# Mutating a minibinder against a DUF3168 domain-containing protein

The binder covered a patch of a DUF3168 domain-containing protein formed by one face of a helix, a nearby strand and the loop following it. Carbon-rich side chains lay there among polar and acidic ones.

Target sequence: MARKGLTQIELEMYAALEELMGNTIKGTFYPSEVRPLEATTEDAVLTVSNATADQIQEGRARLNIYVPDINNGGESLVPDKGRLAELEAITDTVVEKLNEADTAYTFDLFQATATIAVPGKSEHFVNIGIHFKLATFSN

Starting binder, 63 residues: SKGMEALMEAFGFTEDQQELLRKAPNLTEEQFVEAFMGLEGEIELTEEIARLFFKIAVRNYRQ

Predicted structure:
């Protein structure tokens, strides 16, 4: 069976999104789990979750785009809603770029794109939930 | 962008591995893979991973 390890899947997805992320975010596009904990820039992180090992390999990935909170004249920092909305809007383009890069995969969304507060930091992230399938006998 | 630097950091590539990645546009895929698989590093690589790094490196360093 021509299964791929999670590291290979992560790298293939990273490569497919690298140009889009480089043209979109102000900071750095990271593979899983290497964004510095103290980072305060607008960064993206790609994380791939394992999936079942049936006749078709499938799983989930998350593209999280972190946006620093802003000072909008109040006593505390607030979400940068304008920027968050812009980044939420790239969801379909993300899926399009993934499907263009490698016909061995089918990508779609497993959830609506959401914005989530980061506990203990003045930032929020856009969470794009990506589902992938890889067929071992696709032509 | 800084994506290639982040990737090299995540994989802990040595200076020799990083130098080879920067030279990737001047090599054929097979020349790169043979050289890259021959270098010592912290992680064990497969030919499939090396070929993927070749593709990424060529895209990032062809200037």
């Amino acid at each position: 069976m021509a299964r791929k390890g999670l590291t290979q899947i992560e790298l293939e997805m990273y490569a497919a999104l690298e140009e889009l992320m480089g043209n979109t975010i102000k900071g750095t596009f990271y593979p899983s789990e290497v964004r510095p904990l103290e980072a305060t820039t607008e960064d993206a992180v790609l994380t791939v979750s394992n999936a079942t090992a049936d006749q078709i390999q499938e799983g989930r990935a998350r593209l999280n785009i972190y946006v620093p909170d802003i000072n909008n004249g109040g006593e505390s920092l607030v979400p940068d809603k304008g920027r968050l909305a812009e980044l939420e809007a790239i969801t379909d383009t993300v899926v399009e770029k993934l499907n263009e890069a490698d016909t061995a995969y089918t990508f779609d969304l497993f959830q609506a794109t959401a914005t989530i507060a980061v506990p203990g930091k003045s930032e929020h992230f856009v969470n794009i939930g990506i589902h992938f399938k890889l067929a071992t006998f696709s032509n | 962008s800084k994506g290639m630097e982040a990737l090299m950091e995540a994989f802990g590539f040595t200076e020799d591995q990083q130098e080879l990645l920067r030279k990737a546009p001047n090599l054929t895929e097979e020349q790169f893979v043979e050289a890259f698989m021959g270098l010592e590093g912290e992680i064990e690589l497969t030919e499939e991973i090396a070929r993927l790094f070749f593709k990424i490196a060529v895209r990032n360093y062809r200037q």

Helix 1 of the binder reached from the target's helix, at T7, L11 and Y14, across to Y30, P31 and V34. The binder's helix 4 followed the target's helix from Q8 to E18.

All structures and binding changes here came from a computational model's assessment of predicted interfaces, not from measurement. Each variant carried mutations in the binder and was compared with the reference, the best design up to that point.

## I43->V

Shortening this loop residue by one carbon was predicted to leave the stability of the complex about the same. Neither isoleucine nor valine made steady contact with the target, and the starting design remained the reference.

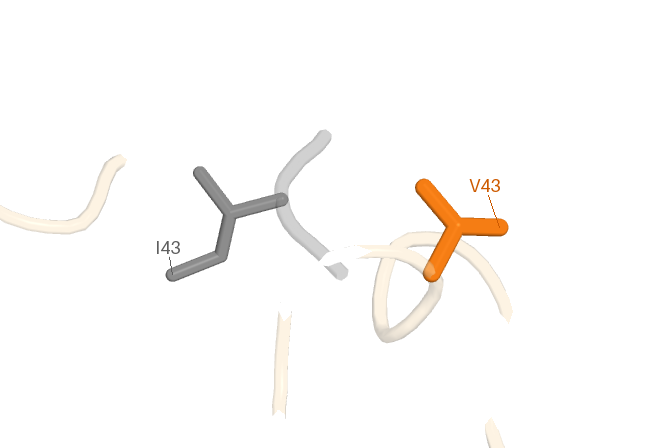
I43->V, with the old binder laid onto the new pose and no target residue near enough to draw; close-ups show old side chains in gray, new ones in orange and target residues in blue. Throughout, dashed lines are the polar contacts of just the one model drawn; the description keeps to bonds found in a majority of the models.

## G3->A, I49->E and L52->Q

Together these mutations were predicted to destabilize the complex, and they were dropped. In helix 1, the backbone of G3 had hydrogen-bonded to target Y14. In helix 4, I49 had rested against target Q8 and L11, and L52 against target E12. The variant could not be placed reliably. Making two hydrophobic contact residues polar, one of them acidic near an acidic helix, may have been costly, but no mutation was tested alone.

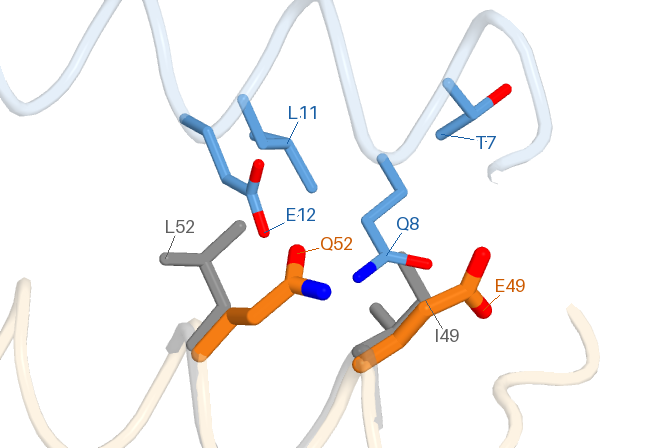
I49->E and L52->Q near target T7, Q8, L11 and E12, with the variant laid onto the earlier design's pose.

## F53->W

Tryptophan at this helix 4 position was predicted to destabilize the complex and was not kept. F53 had lain against target L11. The new binding geometry was uncertain, but the larger double ring may have fitted poorly against that leucine.

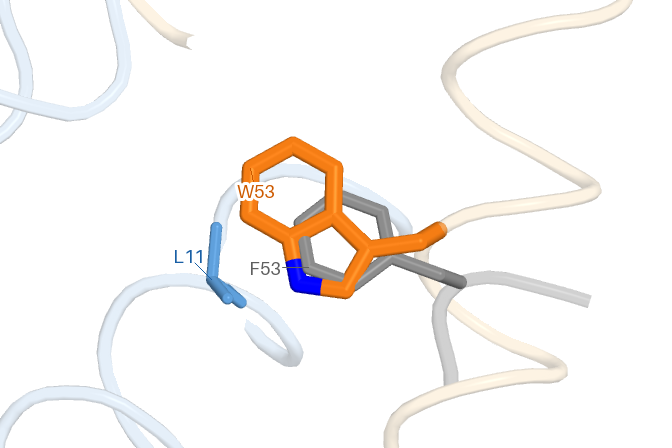
F53->W beside target L11.

## T46->S

The model predicted little change in stability, so threonine stayed. This loop residue had no lasting contact with the target, which may explain why its methyl group seemed dispensable, although the variant's placement was uncertain.

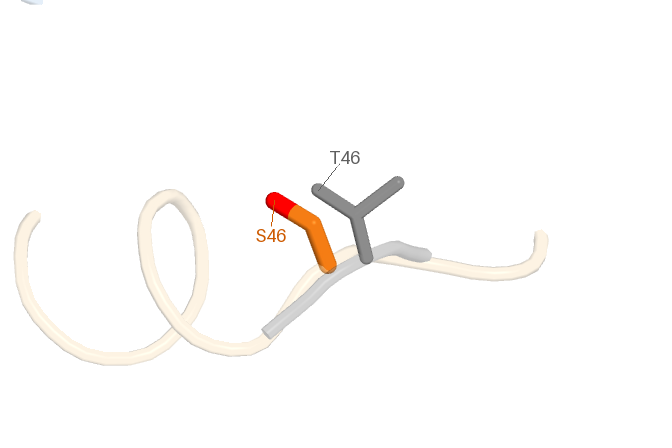
T46->S, with no target residue near enough to draw.

## K2->R

Exchanging one long, positive side chain for another early in helix 1 was predicted to be roughly neutral. K2 had only grazed target T28, and the arginine variant gave no dependable structure of the complex. Lysine was retained.

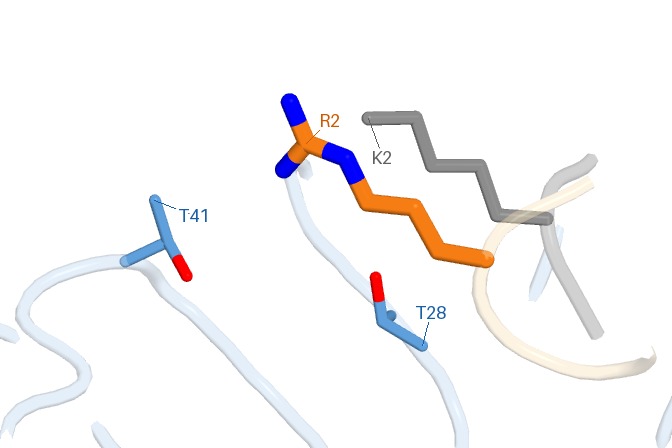
K2->R near target T28 and T41.

## G3->N, F11->Y and L45->Q

This combination was predicted to stabilize the complex and became the reference. In helix 1, N3 hydrogen-bonded to the backbone of target F29, replacing the glycine's bond to target Y14. Y11 kept the phenylalanine's packing on target T7 and L11, reached target P31 and added a hydrogen bond to target E10. Tyrosine plausibly suited this spot by offering a ring to the nonpolar surface and a hydroxyl to the acid.

Loop position 45 made no steady contact before or after. Elsewhere, binder I56 gained contact with target Y14, while binder I49 lost target L11. The new hydrogen bonds may have helped, but the gain could not be assigned to one mutation.

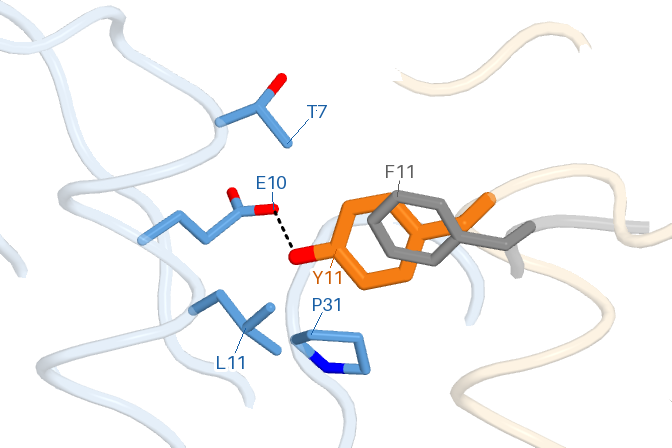
F11->Y among target T7, E10, L11 and P31.

## R59->V

Valine in helix 4 was predicted to make little difference to the complex and was not adopted. R59 had formed a hydrogen bond to the backbone of target A15 and a salt bridge with target E18, whereas V59 simply leaned on E18. Water competes for such polar interactions, so their net value may have been small.

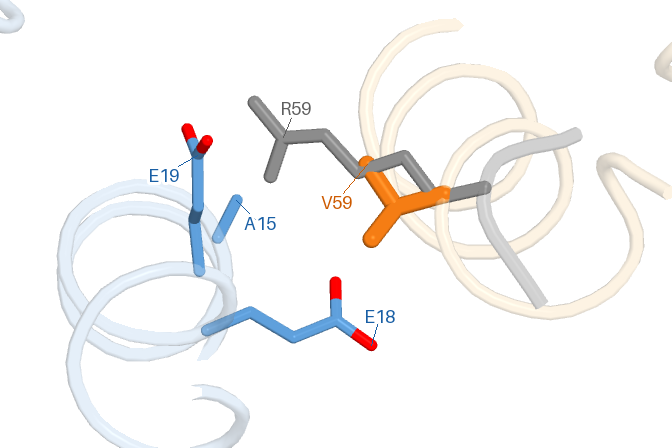
R59->V near target A15, E18 and E19.

## I43->V in the updated reference

On this background, the mutation was predicted to stabilize the complex, and it was carried forward. The loop's I43 now packed against target T7, while valine only brushed it. Reduced contact did not readily explain a gain, though the smaller residue may have eased crowding. That would fit the earlier neutral result, when this position had no steady contact.

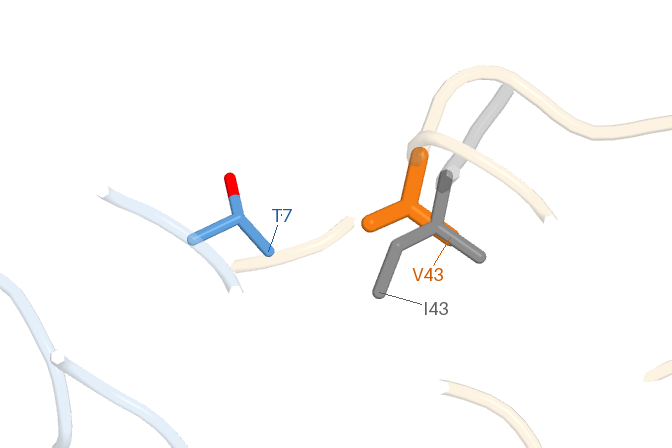
I43->V beside target T7.

## E9->L

Stabilization was predicted for this helix 1 mutation, which joined the reference. Both side chains packed on target V34. Leucine probably made a better partner for that hydrophobic residue than glutamate, whose charge favors staying in water.

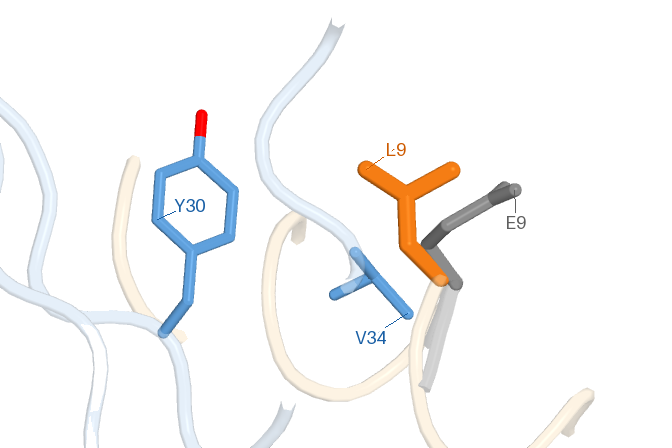
E9->L near target Y30 and V34.

## Y11->N, V43->L and E44->H

These mutations were predicted to destabilize the complex severely and were discarded. Y11 had hydrogen-bonded to target E10 and covered target L11 and P31. In the loop, V43 had skimmed target T7, and E44 had made no steady contact. No reliable arrangement emerged for the variant. Asparagine was probably too short and polar to replace the ring, though the loop changes could also have contributed.

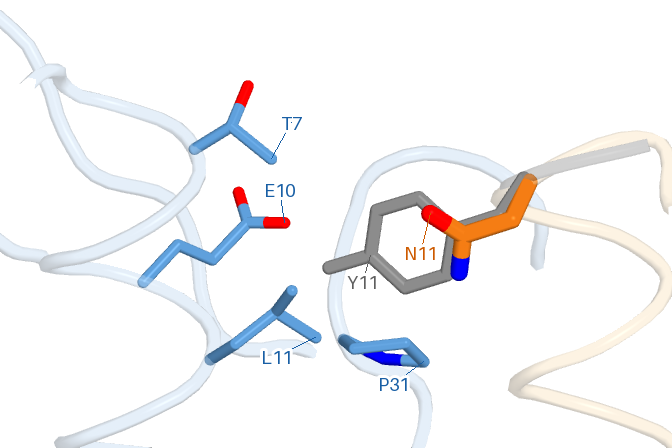
Y11->N among target T7, E10, L11 and P31.

## K2->D

A large destabilization was predicted for this charge reversal, so lysine stayed. In the current reference, K2 hydrogen-bonded to the backbone of target K26 and G27 and packed on target T28. Aspartate lost those bonds and scarcely reached T28. Given the earlier tolerance of arginine, the position seemed to favor a long, positive side chain able to donate hydrogen bonds.

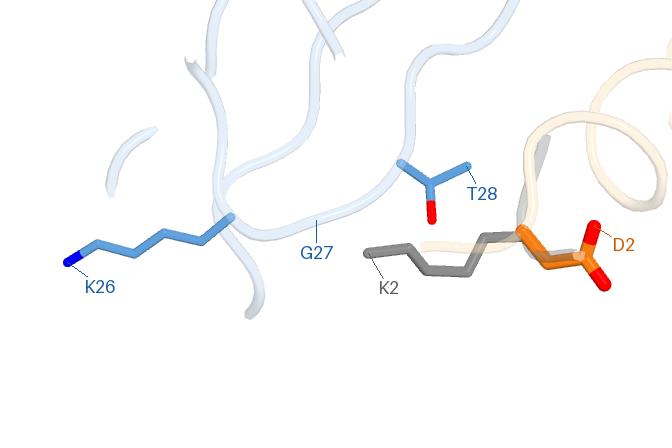
K2->D near target K26, G27 and T28.

## F53->L

Leucine here was predicted to destabilize the complex and was set aside. It still packed on target L11, so the contact partner alone did not explain the loss. With tryptophan also disfavored, phenylalanine's size and flat shape may have fitted this helix 4 position particularly well.

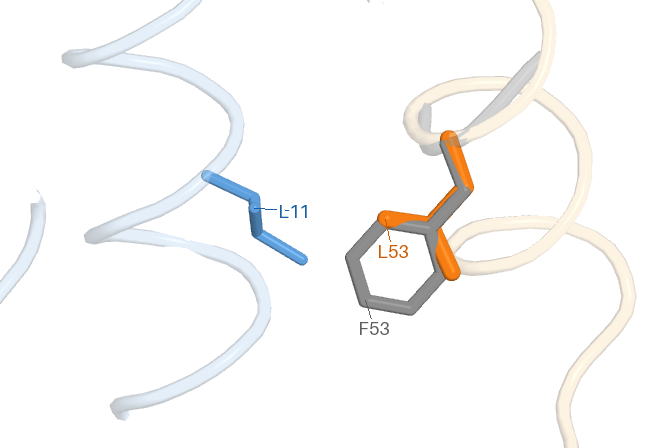
F53->L beside target L11.

## A6->I, Y11->R and F53->R

The model predicted strong destabilization, and the reference was unchanged. In helix 1, A6 had sat against target Y30, and Y11 had engaged target E10, L11 and P31. F53 had also covered target L11. The variant's position was unresolved. Replacing both rings around that leucine with charged side chains was a likely cost, and isoleucine may have crowded Y30, but these effects were not separated.

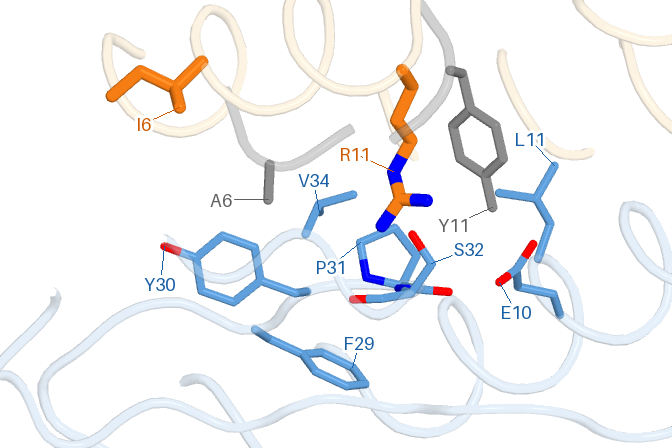
Y11->R and A6->I near target E10, L11, F29, Y30, P31, S32 and V34, with the variant laid onto the earlier design's pose.

## G41->S

Predicted stability was essentially unchanged by this loop mutation. Neither glycine nor serine held a contact with the target, and the reference kept glycine.

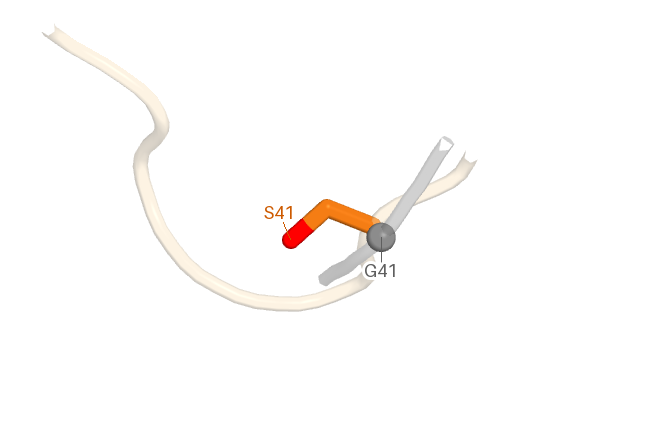
G41->S, with no target residue near enough to draw.

## I49->V

Trimming this helix 4 residue was predicted to have little effect, and isoleucine stayed. In this reference, I49 touched target T7, Q8 and, once again, L11. Valine kept the first two, suggesting that reaching L11 from here mattered little.

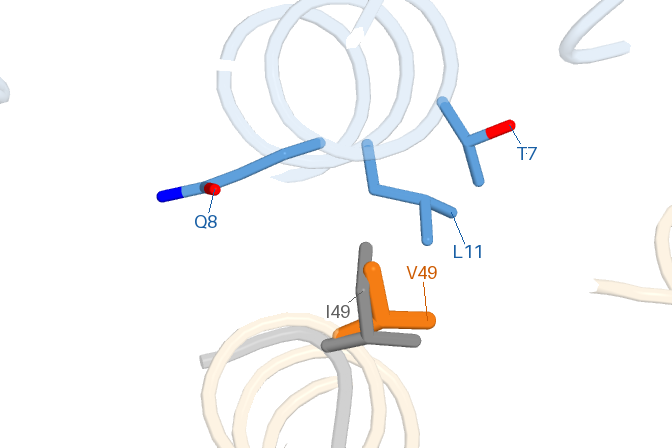
I49->V near target T7, Q8 and L11.

## F13->L and G41->S

The pair was predicted to stabilize the complex, and both mutations entered the reference. Neither loop position contacted the target steadily before or after, but binder Y11 regained packing on target T7, which had lapsed in the reference. Because G41->S alone had been neutral, F13->L probably mattered, by itself or together with the serine. It may have acted indirectly by adjusting how helix 1 sat.

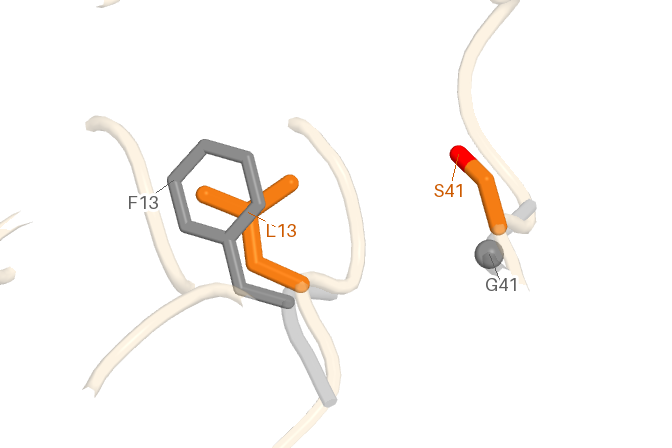
F13->L and G41->S, with no target residue near enough to draw.

## A6->L, E48->N and I49->Y

This set was predicted to destabilize the complex greatly and was not kept. A6 in helix 1 had packed on target Y30. In helix 4, E48 had grazed target Q8, and I49 had lain against target T7 and Q8. The variant could not be positioned with confidence. Extra bulk at positions 6 and 49 may have prevented a close fit, though no single cause was established.

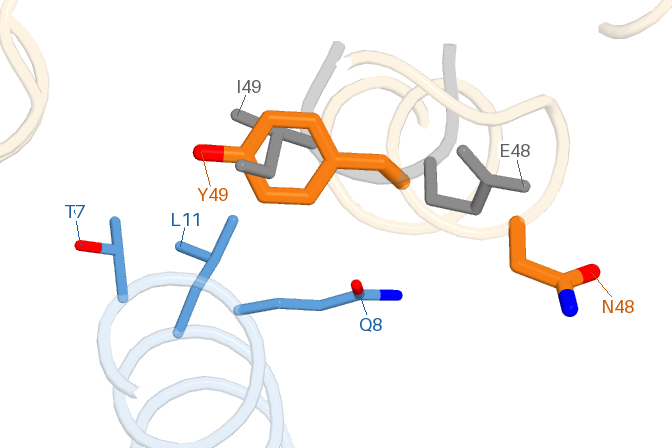
I49->Y and E48->N near target T7, Q8 and L11.

## The final design

The best design overall carried G3->N, E9->L, F11->Y, F13->L, G41->S, I43->V and L45->Q. It was predicted to form a far more stable complex than the starting binder, with a confidently modelled interface.

Final binder: SKNMEALMLAYGLTEDQQELLRKAPNLTEEQFVEAFMGLESEVEQTEEIARLFFKIAVRNYRQ

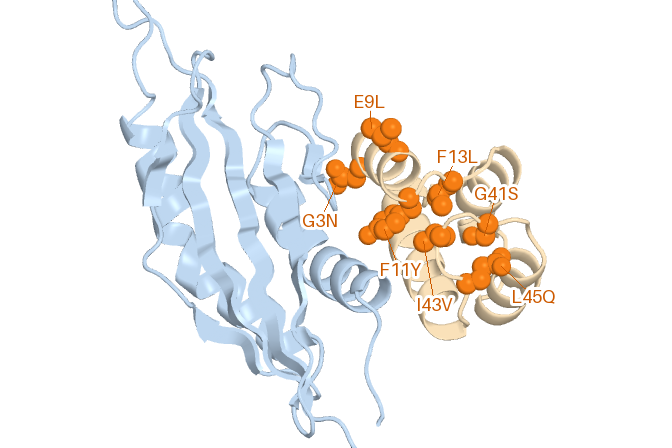
The whole final complex, with the target in pale blue, the binder in pale orange and side chains that differ from the start as orange spheres.

## What this target wants from a binder

The predictions favored aromatic cover for target L11: phenylalanine at binder position 53, and tyrosine at 11, which also bonded to target E10. Along the strand and loop, they favored a long, positive residue at binder position 2 and leucine at 9 against target V34. Binder N3, bonded to the backbone of target F29, belonged to a favorable combination, and binder A6, L7 and A10 supplied further nonpolar packing.

In the binder's helix 4, either isoleucine or valine suited position 49. L52 and I56 covered the target's helix, and N60 bonded to target E18, though none was varied alone. Binder R59 appeared replaceable, while valine was preferred at loop position 43 once it approached target T7.

The clearest changes to avoid were aspartate at binder position 2 and either tryptophan or leucine at 53. Evidence from combined mutations argued more tentatively against enlarging A6, removing the ring at 11, or putting bulky or charged side chains at 49.